Client: My minibinder covers a long, largely helical face of EspC, an excreted virulence factor from Citricoccus.

The target sequence, possibly one domain of the protein, is MTNWHVDEEPARSTVRTATSEIDEIVEFAPTMTTRFESAATACDHLEIGSAIDDLLQQVADPLLQAVAGSGSNICSSTSELINAIVNADLTMAADAEEDIYTIPEAPAAGPQAEG

The starting binder is VIKKFKKVDDIADKILENPDLSKEEKLKLIEEAPPILIEAFEEAEKEHKEMAAEALGEVNPEAAEAFKEALA

Backbone model:
Amino acid sequence: MTNWHVDEEPARSTVRTATSEIDEIVEFAPTMTTRFESAATACDHLEIGSAIDDLLQQVADPLLQAVAGSGSNICSSTSELINAIVNADLTMAADAEEDIYTIPEAPAAGPQAEG
Amino acid sequence: VIKKFKKVDDIADKILENPDLSKEEKLKLIEEAPPILIEAFEEAEKEHKEMAAEALGEVNPEAAEAFKEALA
Repeated sequence: MTNWHVDEEPARSTVRTATSEIDEIVEFAPTMTTRFESAATACDHLEIGSAIDDLLQQVADPLLQAVAGSGSNICSSTSELINAIVNADLTMAADAEEDIYTIPEAPAAGPQAEG
Repeated sequence: VIKKFKKVDDIADKILENPDLSKEEKLKLIEEAPPILIEAFEEAEKEHKEMAAEALGEVNPEAAEAFKEALA
């Protein structure tokens, strides 16, 4: 007994693992923000508060958004490519069968001279 | 990648739990965060690209190779 199809489950499992890691990063972000906001309040110092605010607004938030956005795009694109590859494999099998059925028709170039 | 974000969270803890730190010491701790966050982003981007190549290689090695060339 042989396999009839490409086994794409390991590939999809890899994508699911990456998606879960992205979700963990997104869920952690509010915790970090809250902790730094608490630190700013506790210090009650203009310069330290400004530094924390700059860190959150200029660095942390943009990078977290970039990680989440880029990661989500890569995971979605990878899933679509897996789907396309699987469909192409099925299409190639169907095309090979169709070539047999169409030999007696207009593209009879195969049986005439060129094969 | 989450480990690096947790390191940045630890900086907030150090500031909160050590009120005796000077202004300069607190500012120095805050300044340590951006490089860590940048490394976390670079690590995540690399990891996600490697995941894509690995996943595609499971179904079609030629597609995985073409994907790697497109990223270069």

Consultant: That face mixes hydrophobic side chains with scattered charges, and the binder's first two helices lie along it. Every structure and outcome we discuss is computed, and none is measured.

Client: Does L16A in the binder weaken or strengthen binding?

Consultant: Neither; predicted binding is steady. Leucine rests against target S38 and A39, while alanine reaches only A39, so the extra reach seems dispensable. The starting design remains the baseline.

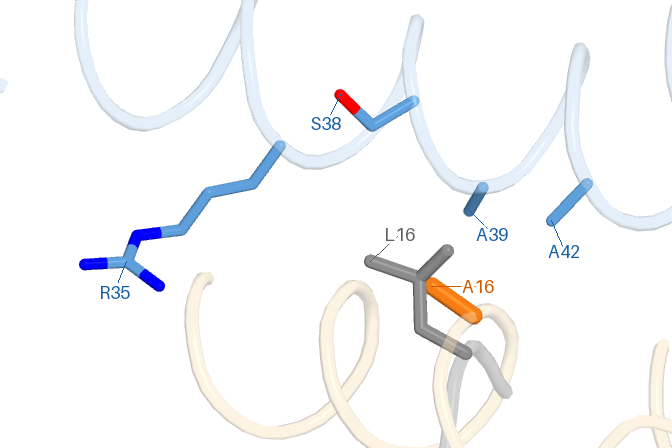
L16A near target S38 and A39, with the old side chain gray, the new one orange and target residues blue. Dashes in these pictures mark polar contacts in a single prediction; the text goes by what most predictions agree on, which may be fewer bonds.

Client: Will the target be bound less tightly after F5R/D13K/I30V?

Consultant: Yes, far less tightly in the prediction, with no reliable placement of the binder. Originally, binder F5 meets target I25, F28 and L64, and binder D13 pairs with target R35. Charging a hydrophobic contact and reversing a salt-bridge partner could both hurt, as could shortening binder I30.

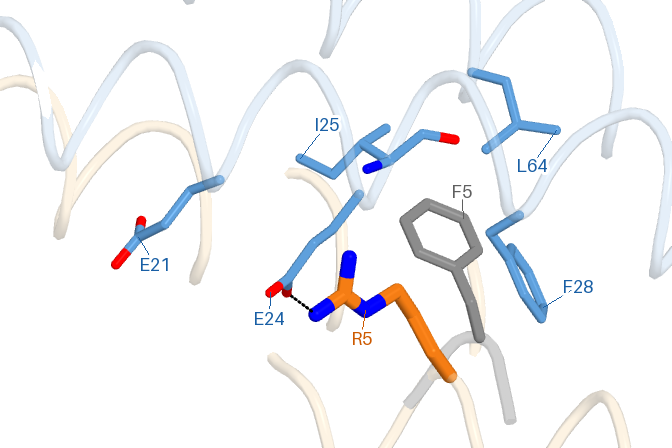
F5R near target I25, F28 and L64.

Client: What is your best estimate for I11F/L27V/A44V?

Consultant: It preserves binding, by this estimate. Binder F11 keeps target F36 and adds I52 and L55, but binder V27 loses target E47 and only grazes I48. Binder position 44 still meets target V67. Gains and losses may cancel, and the baseline stands.

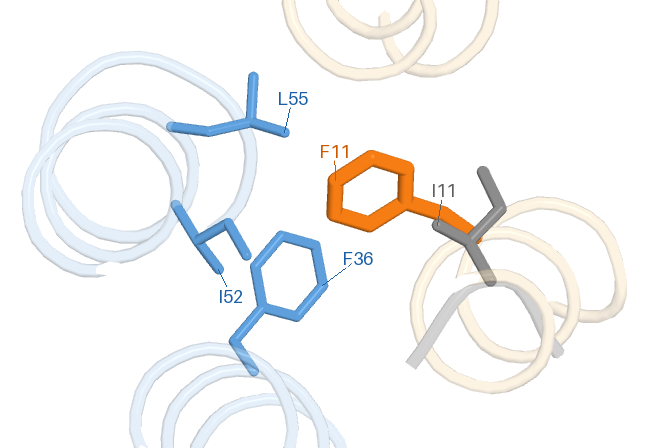
I11F near target F36, I52 and L55.

Client: Should I expect I30Y/A33L/E47V to boost binding?

Consultant: No, expect a decline. Binder I30 and A33 both lie against target L55, so enlarging them together might crowd it. With no trustworthy model of the complex, that remains a guess.

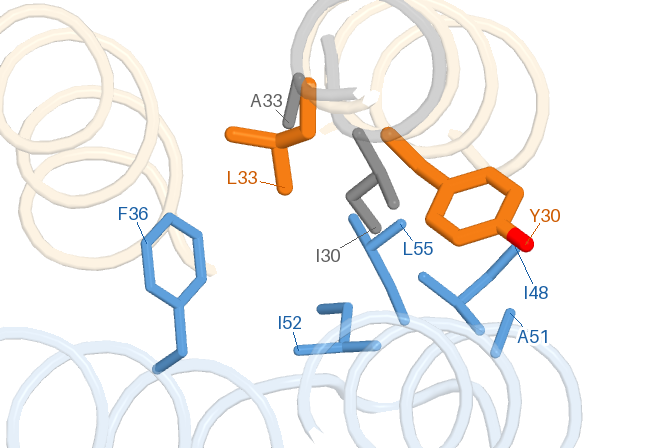
I30Y/A33L near target A51, I52 and L55.

Client: Does I30E/A44E/E58V weaken or strengthen binding?

Consultant: It weakens predicted binding, again leaving the binder's placement uncertain. The glutamates replace side chains that touched target I52, L55 and V67, and carboxylates are costly to bury against such residues. Binder E58, beside target P10 and A11, also changes, so the cause is unresolved.

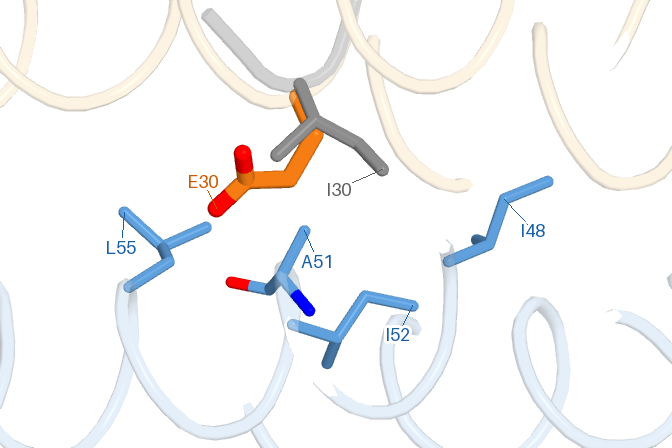
I30E near target A51, I52 and L55.

Client: Will the target be bound less tightly after K26H/I30K/I38L/E47Y?

Consultant: No, about equally tightly in the model, so the baseline stays. Binder H26 retains target C43 and I48. Binder K30 loses target I52 but keeps A51 and L55, perhaps through its hydrocarbon stem. Binder Y47 replaces a like-charge approach to target E21 with packing, and binder position 38 still only skims target L63.

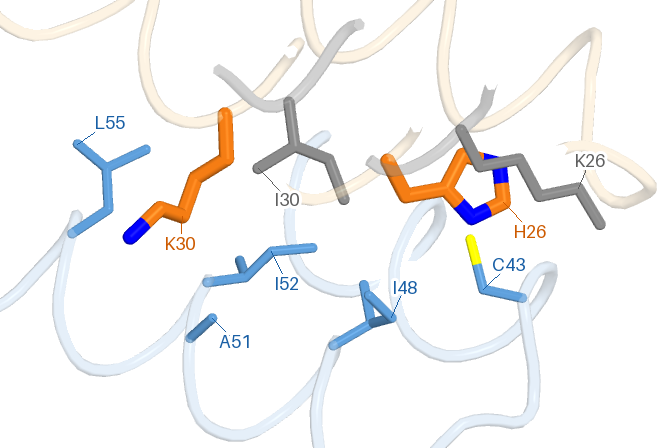
I30K/K26H near target C43, I48, A51 and L55.

Client: Would you estimate that F41Y strengthens, weakens or preserves binding?

Consultant: It strengthens binding, by this estimate, and becomes the baseline. Both rings lie against target L63, A66 and V67. Tyrosine keeps the aromatic surface and adds a hydroxyl, but the contacts don't explain the gain.

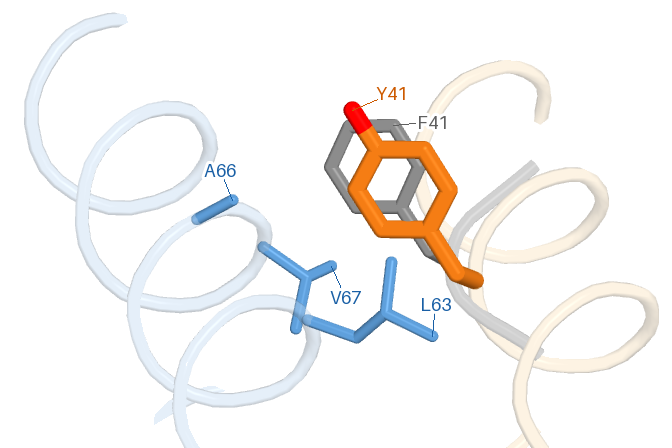
F41Y near target L63, A66 and V67.

Client: Should I expect a boost from A12F/L37A/I38M/E45F?

Consultant: No, a decline is predicted. Binder F12 reaches target I52 and L55 but leaves R35, while binder A37 loses leucine's close fit against target V59 and A60. Binder F45 trades a hydrogen bond to target S70 for contact with I74. The added hydrophobic surface apparently cannot make up for the disruption.

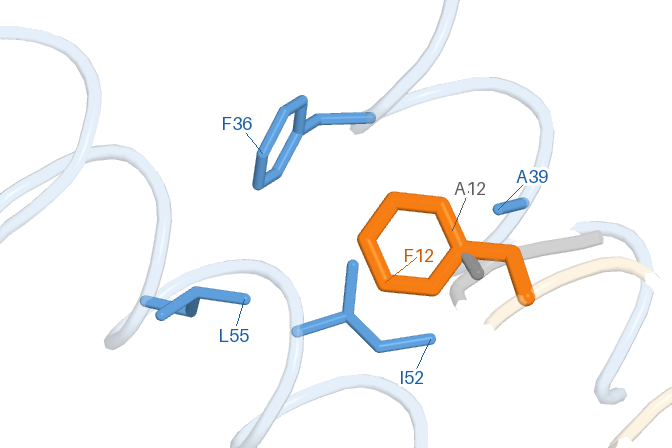
A12F near target F36, A39, I52 and L55, with the old binder laid onto the new pose.

Client: Does I2M weaken or strengthen binding?

Consultant: Neither; computed binding holds steady. Methionine covers target E24, I25 and F28 just as isoleucine does, suggesting that either hydrophobic shape serves. The baseline keeps isoleucine.

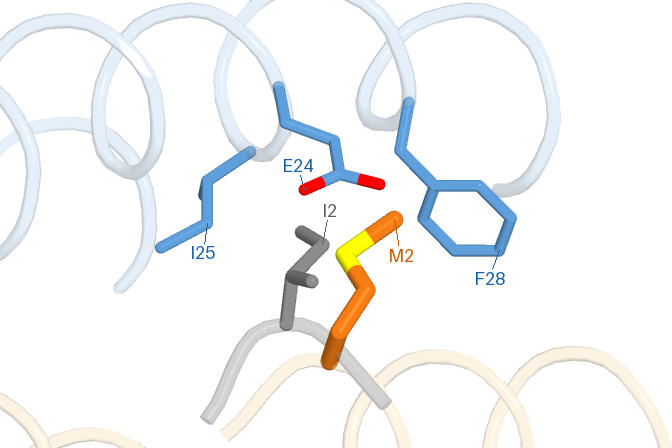
I2M near target E24, I25 and F28.

Client: Will the target be bound less tightly after A66R?

Consultant: No, equally tightly, as modelled. Neither alanine nor arginine makes a lasting target contact from this spot on the binder's third helix, so the baseline is unchanged.

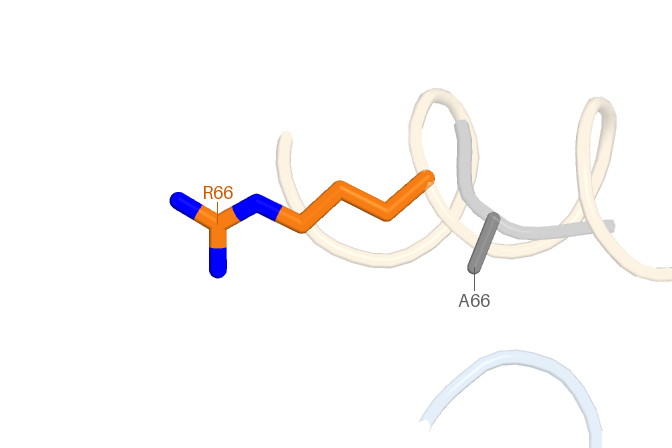
A66R, with no target residue close enough to be drawn.

Client: Could you estimate the effect of A63V/A66R/F67V/A70R?

Consultant: It strengthens binding, by this estimate, and all four substitutions enter the baseline. These third-helix positions had no stable contacts in the previous baseline. Now binder V63 meets target I85 and binder V67 brushes target L81, while the arginines have no steady partner. The helix may seat better, but no single substitution earns the credit.

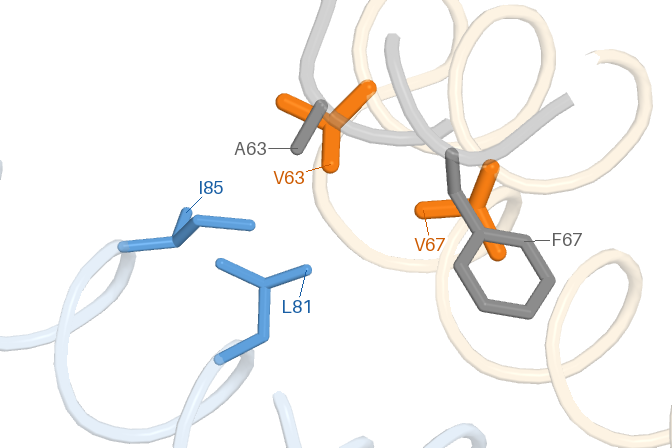
F67V/A63V near target L81 and I85.

Client: Should I expect F5L/K7R/I38F to boost binding?

Consultant: Yes, the prediction makes a boost likely, and this becomes the baseline. Binder L5 keeps target F28 and L64 while exchanging V67 for I25. Binder I38 scarcely reached target L63, whereas phenylalanine contacts V59, L63 and Q112. Binder position 7 has no steady contact either way. Fuller hydrophobic coverage is a plausible reason.

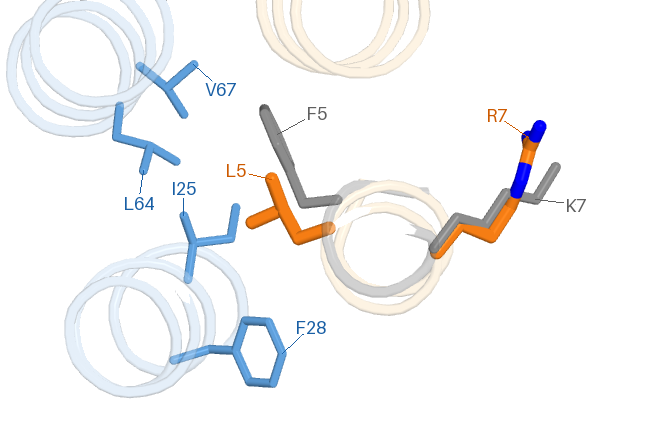
F5L/K7R near target I25, F28, L64 and V67.

Client: Does K6F/L37F/A52E weaken or strengthen binding?

Consultant: It weakens predicted binding greatly. Binder position 6 still touches target F28, and binder F37 adds target L55 and L64, but binder F38 loses target V59. Binder E52 brings a charge near target I74 and L81. Crowding or a poorly solvated carboxylate could outweigh the new contacts.

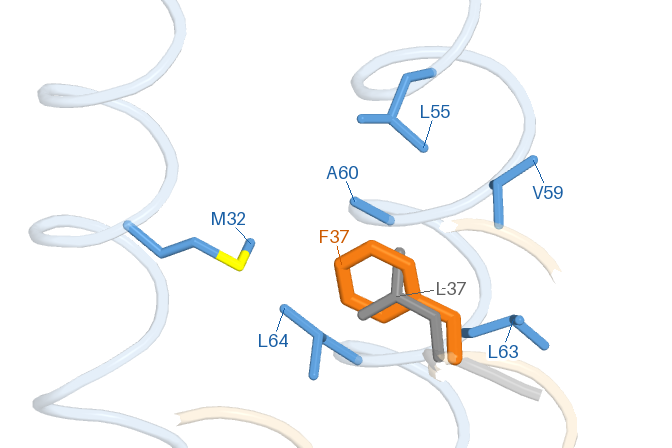
L37F near target M32, L55, V59, A60 and L64.

Client: Will the target be bound less tightly after K26D/A44L/E54G?

Consultant: Yes, much less tightly in the model. Binder D26 keeps target I48 but loses C43, and binder G54 gives up target T14. Binder L44 adds target I25, yet other binder residues lose contacts nearby. Leucine may be too bulky there, and glycine may loosen the helix.

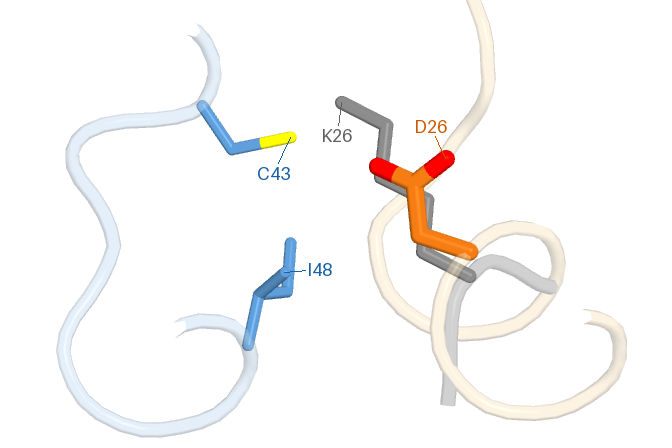
K26D near target C43 and I48.

Client: What is your estimate for I2M/A12G/P34K?

Consultant: It strengthens binding, by this estimate, and all three are carried forward. Binder M2 keeps the same partners, and binder G12 only skims target R35 and F36, which alanine touched. Binder K34 adds target V59 to L55. Replacing proline could also relax the second helix, though that effect isn't isolated.

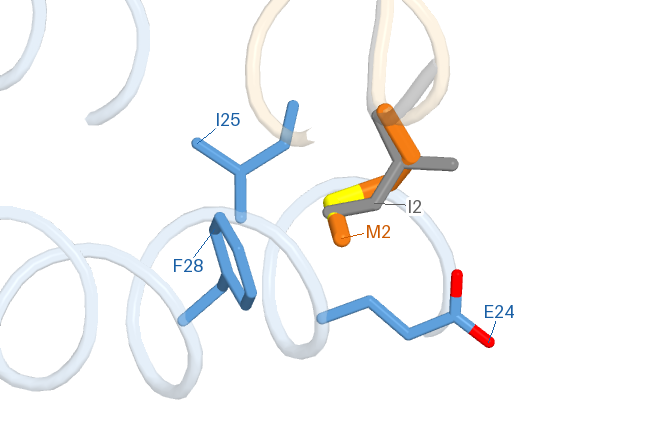
I2M near target E24, I25 and F28.

Client: Should I expect G12D/L27I/H48M to boost binding?

Consultant: No, expect a steep decline. Binder D12 forms a salt bridge with target R35, binder I27 adds target A51, and binder M48 adds target A18 and I74. However, binder D13, I15 and L16 lose packing on target R35, A39 and S38, respectively. Aspartate may push the first helix away.

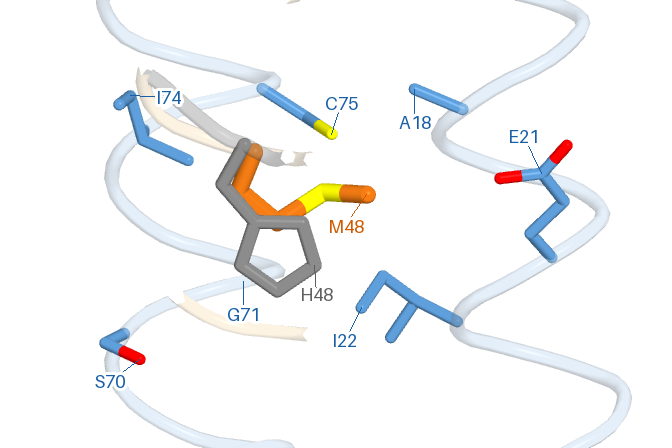
H48M near target A18, I22, G71 and I74.

Client: Does M2W/I15Q/E45F/A55V weaken or strengthen binding?

Consultant: It weakens computed binding sharply. Binder W2 loses target I25, binder Q15 hardly reaches target A39, and binder F45 replaces the hydrogen bond to target S70 with packing. Binder V55 keeps target A11 and T14. Several modest losses may add up.

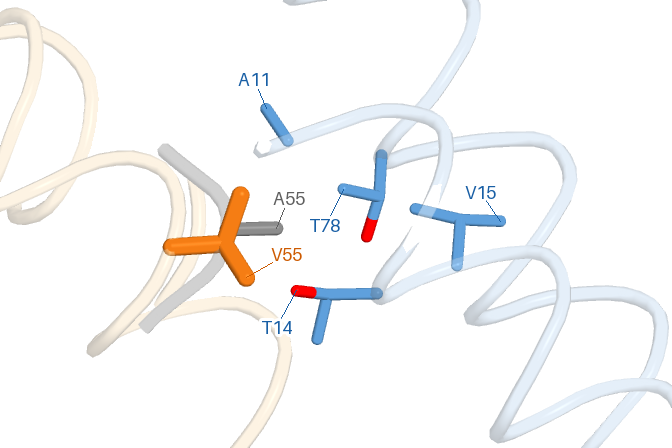
A55V near target A11 and T14.

Client: Will the target be bound less tightly after D9A/K26H/E58P?

Consultant: No, predicted binding is about equal, and the baseline holds. Binder A9 keeps target F28 and M32 but loses the salt bridge to R35, which therefore seems optional. Binder H26 retains lysine's partners, while binder P58 loses target A11 and only brushes D7 and P10.

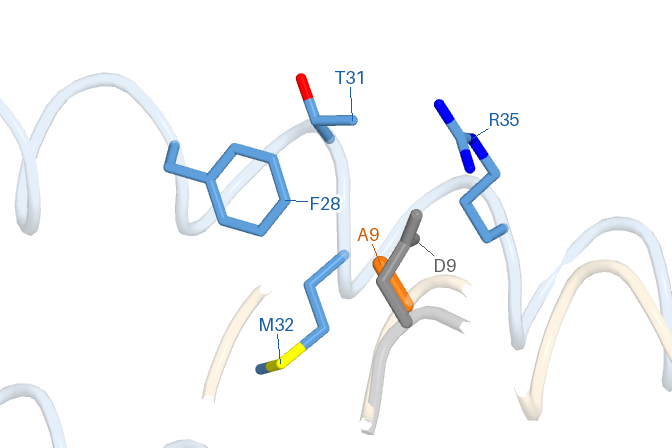
D9A near target F28, M32 and R35.

Client: Would you estimate that F38V/K49I/R70K strengthens, weakens or preserves binding?

Consultant: It weakens binding, by this estimate. Binder V38 keeps target L63 but loses V59. Binder R70 pairs with target E98 in the baseline, whereas lysine keeps only the contact with target Y101. Binder I49 just grazes target I74, probably too little to offset those losses.

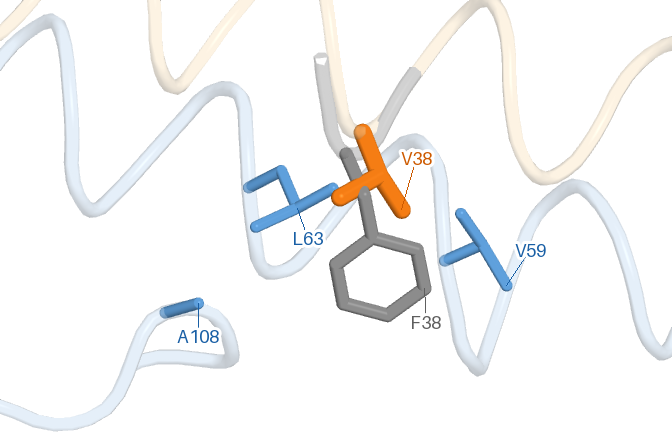
F38V near target V59 and L63.

Client: Which design comes out best overall?

Consultant: The baseline carrying I2M/F5L/K7R/A12G/P34K/I38F/F41Y/A63V/A66R/F67V/A70R. Its predicted binding is far better than the starting design's, and its interface is modelled with confidence.

Its sequence is VMKKLKRVDDIGDKILENPDLSKEEKLKLIEEAKPILFEAYEEAEKEHKEMAAEALGEVNPEVAERVKERLA

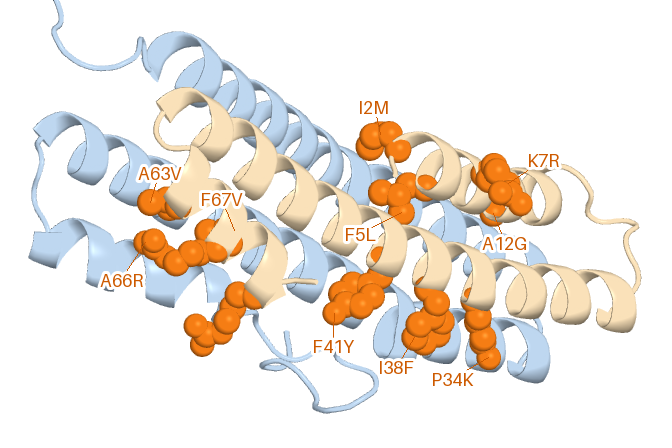
The whole final complex, with the target pale blue, the binder pale orange and side chains that differ from the start as orange spheres.

Client: What does this target want from a binder?

Consultant: The predictions favor well-fitted hydrophobic contacts along the whole face. That means medium hydrophobic side chains at binder positions 2 and 5 against target I25 and F28, leucine at binder 37, and aromatics at binder 38 and 41 over target V59, L63 and V67, with tyrosine preferred at 41. Binder M51 covers target V15, A18 and C75, and valines at binder 63 and 67 seat the third helix.

The best model also has polar pairs: binder D13 with target R35, binder E45 with target S70, and binder R66 and R70 with target E97 and E98.

The predictions favor keeping binder positions 12 and 44 small. They discourage new charges at binder 5, 30, 44 and 52, apart from a tolerated lysine at 30, and phenylalanine at binder 45. These warnings come from combined substitutions, so they are tentative. Avoid adding bulk just to gain contacts, since several variants reach more target residues yet are predicted to bind more weakly.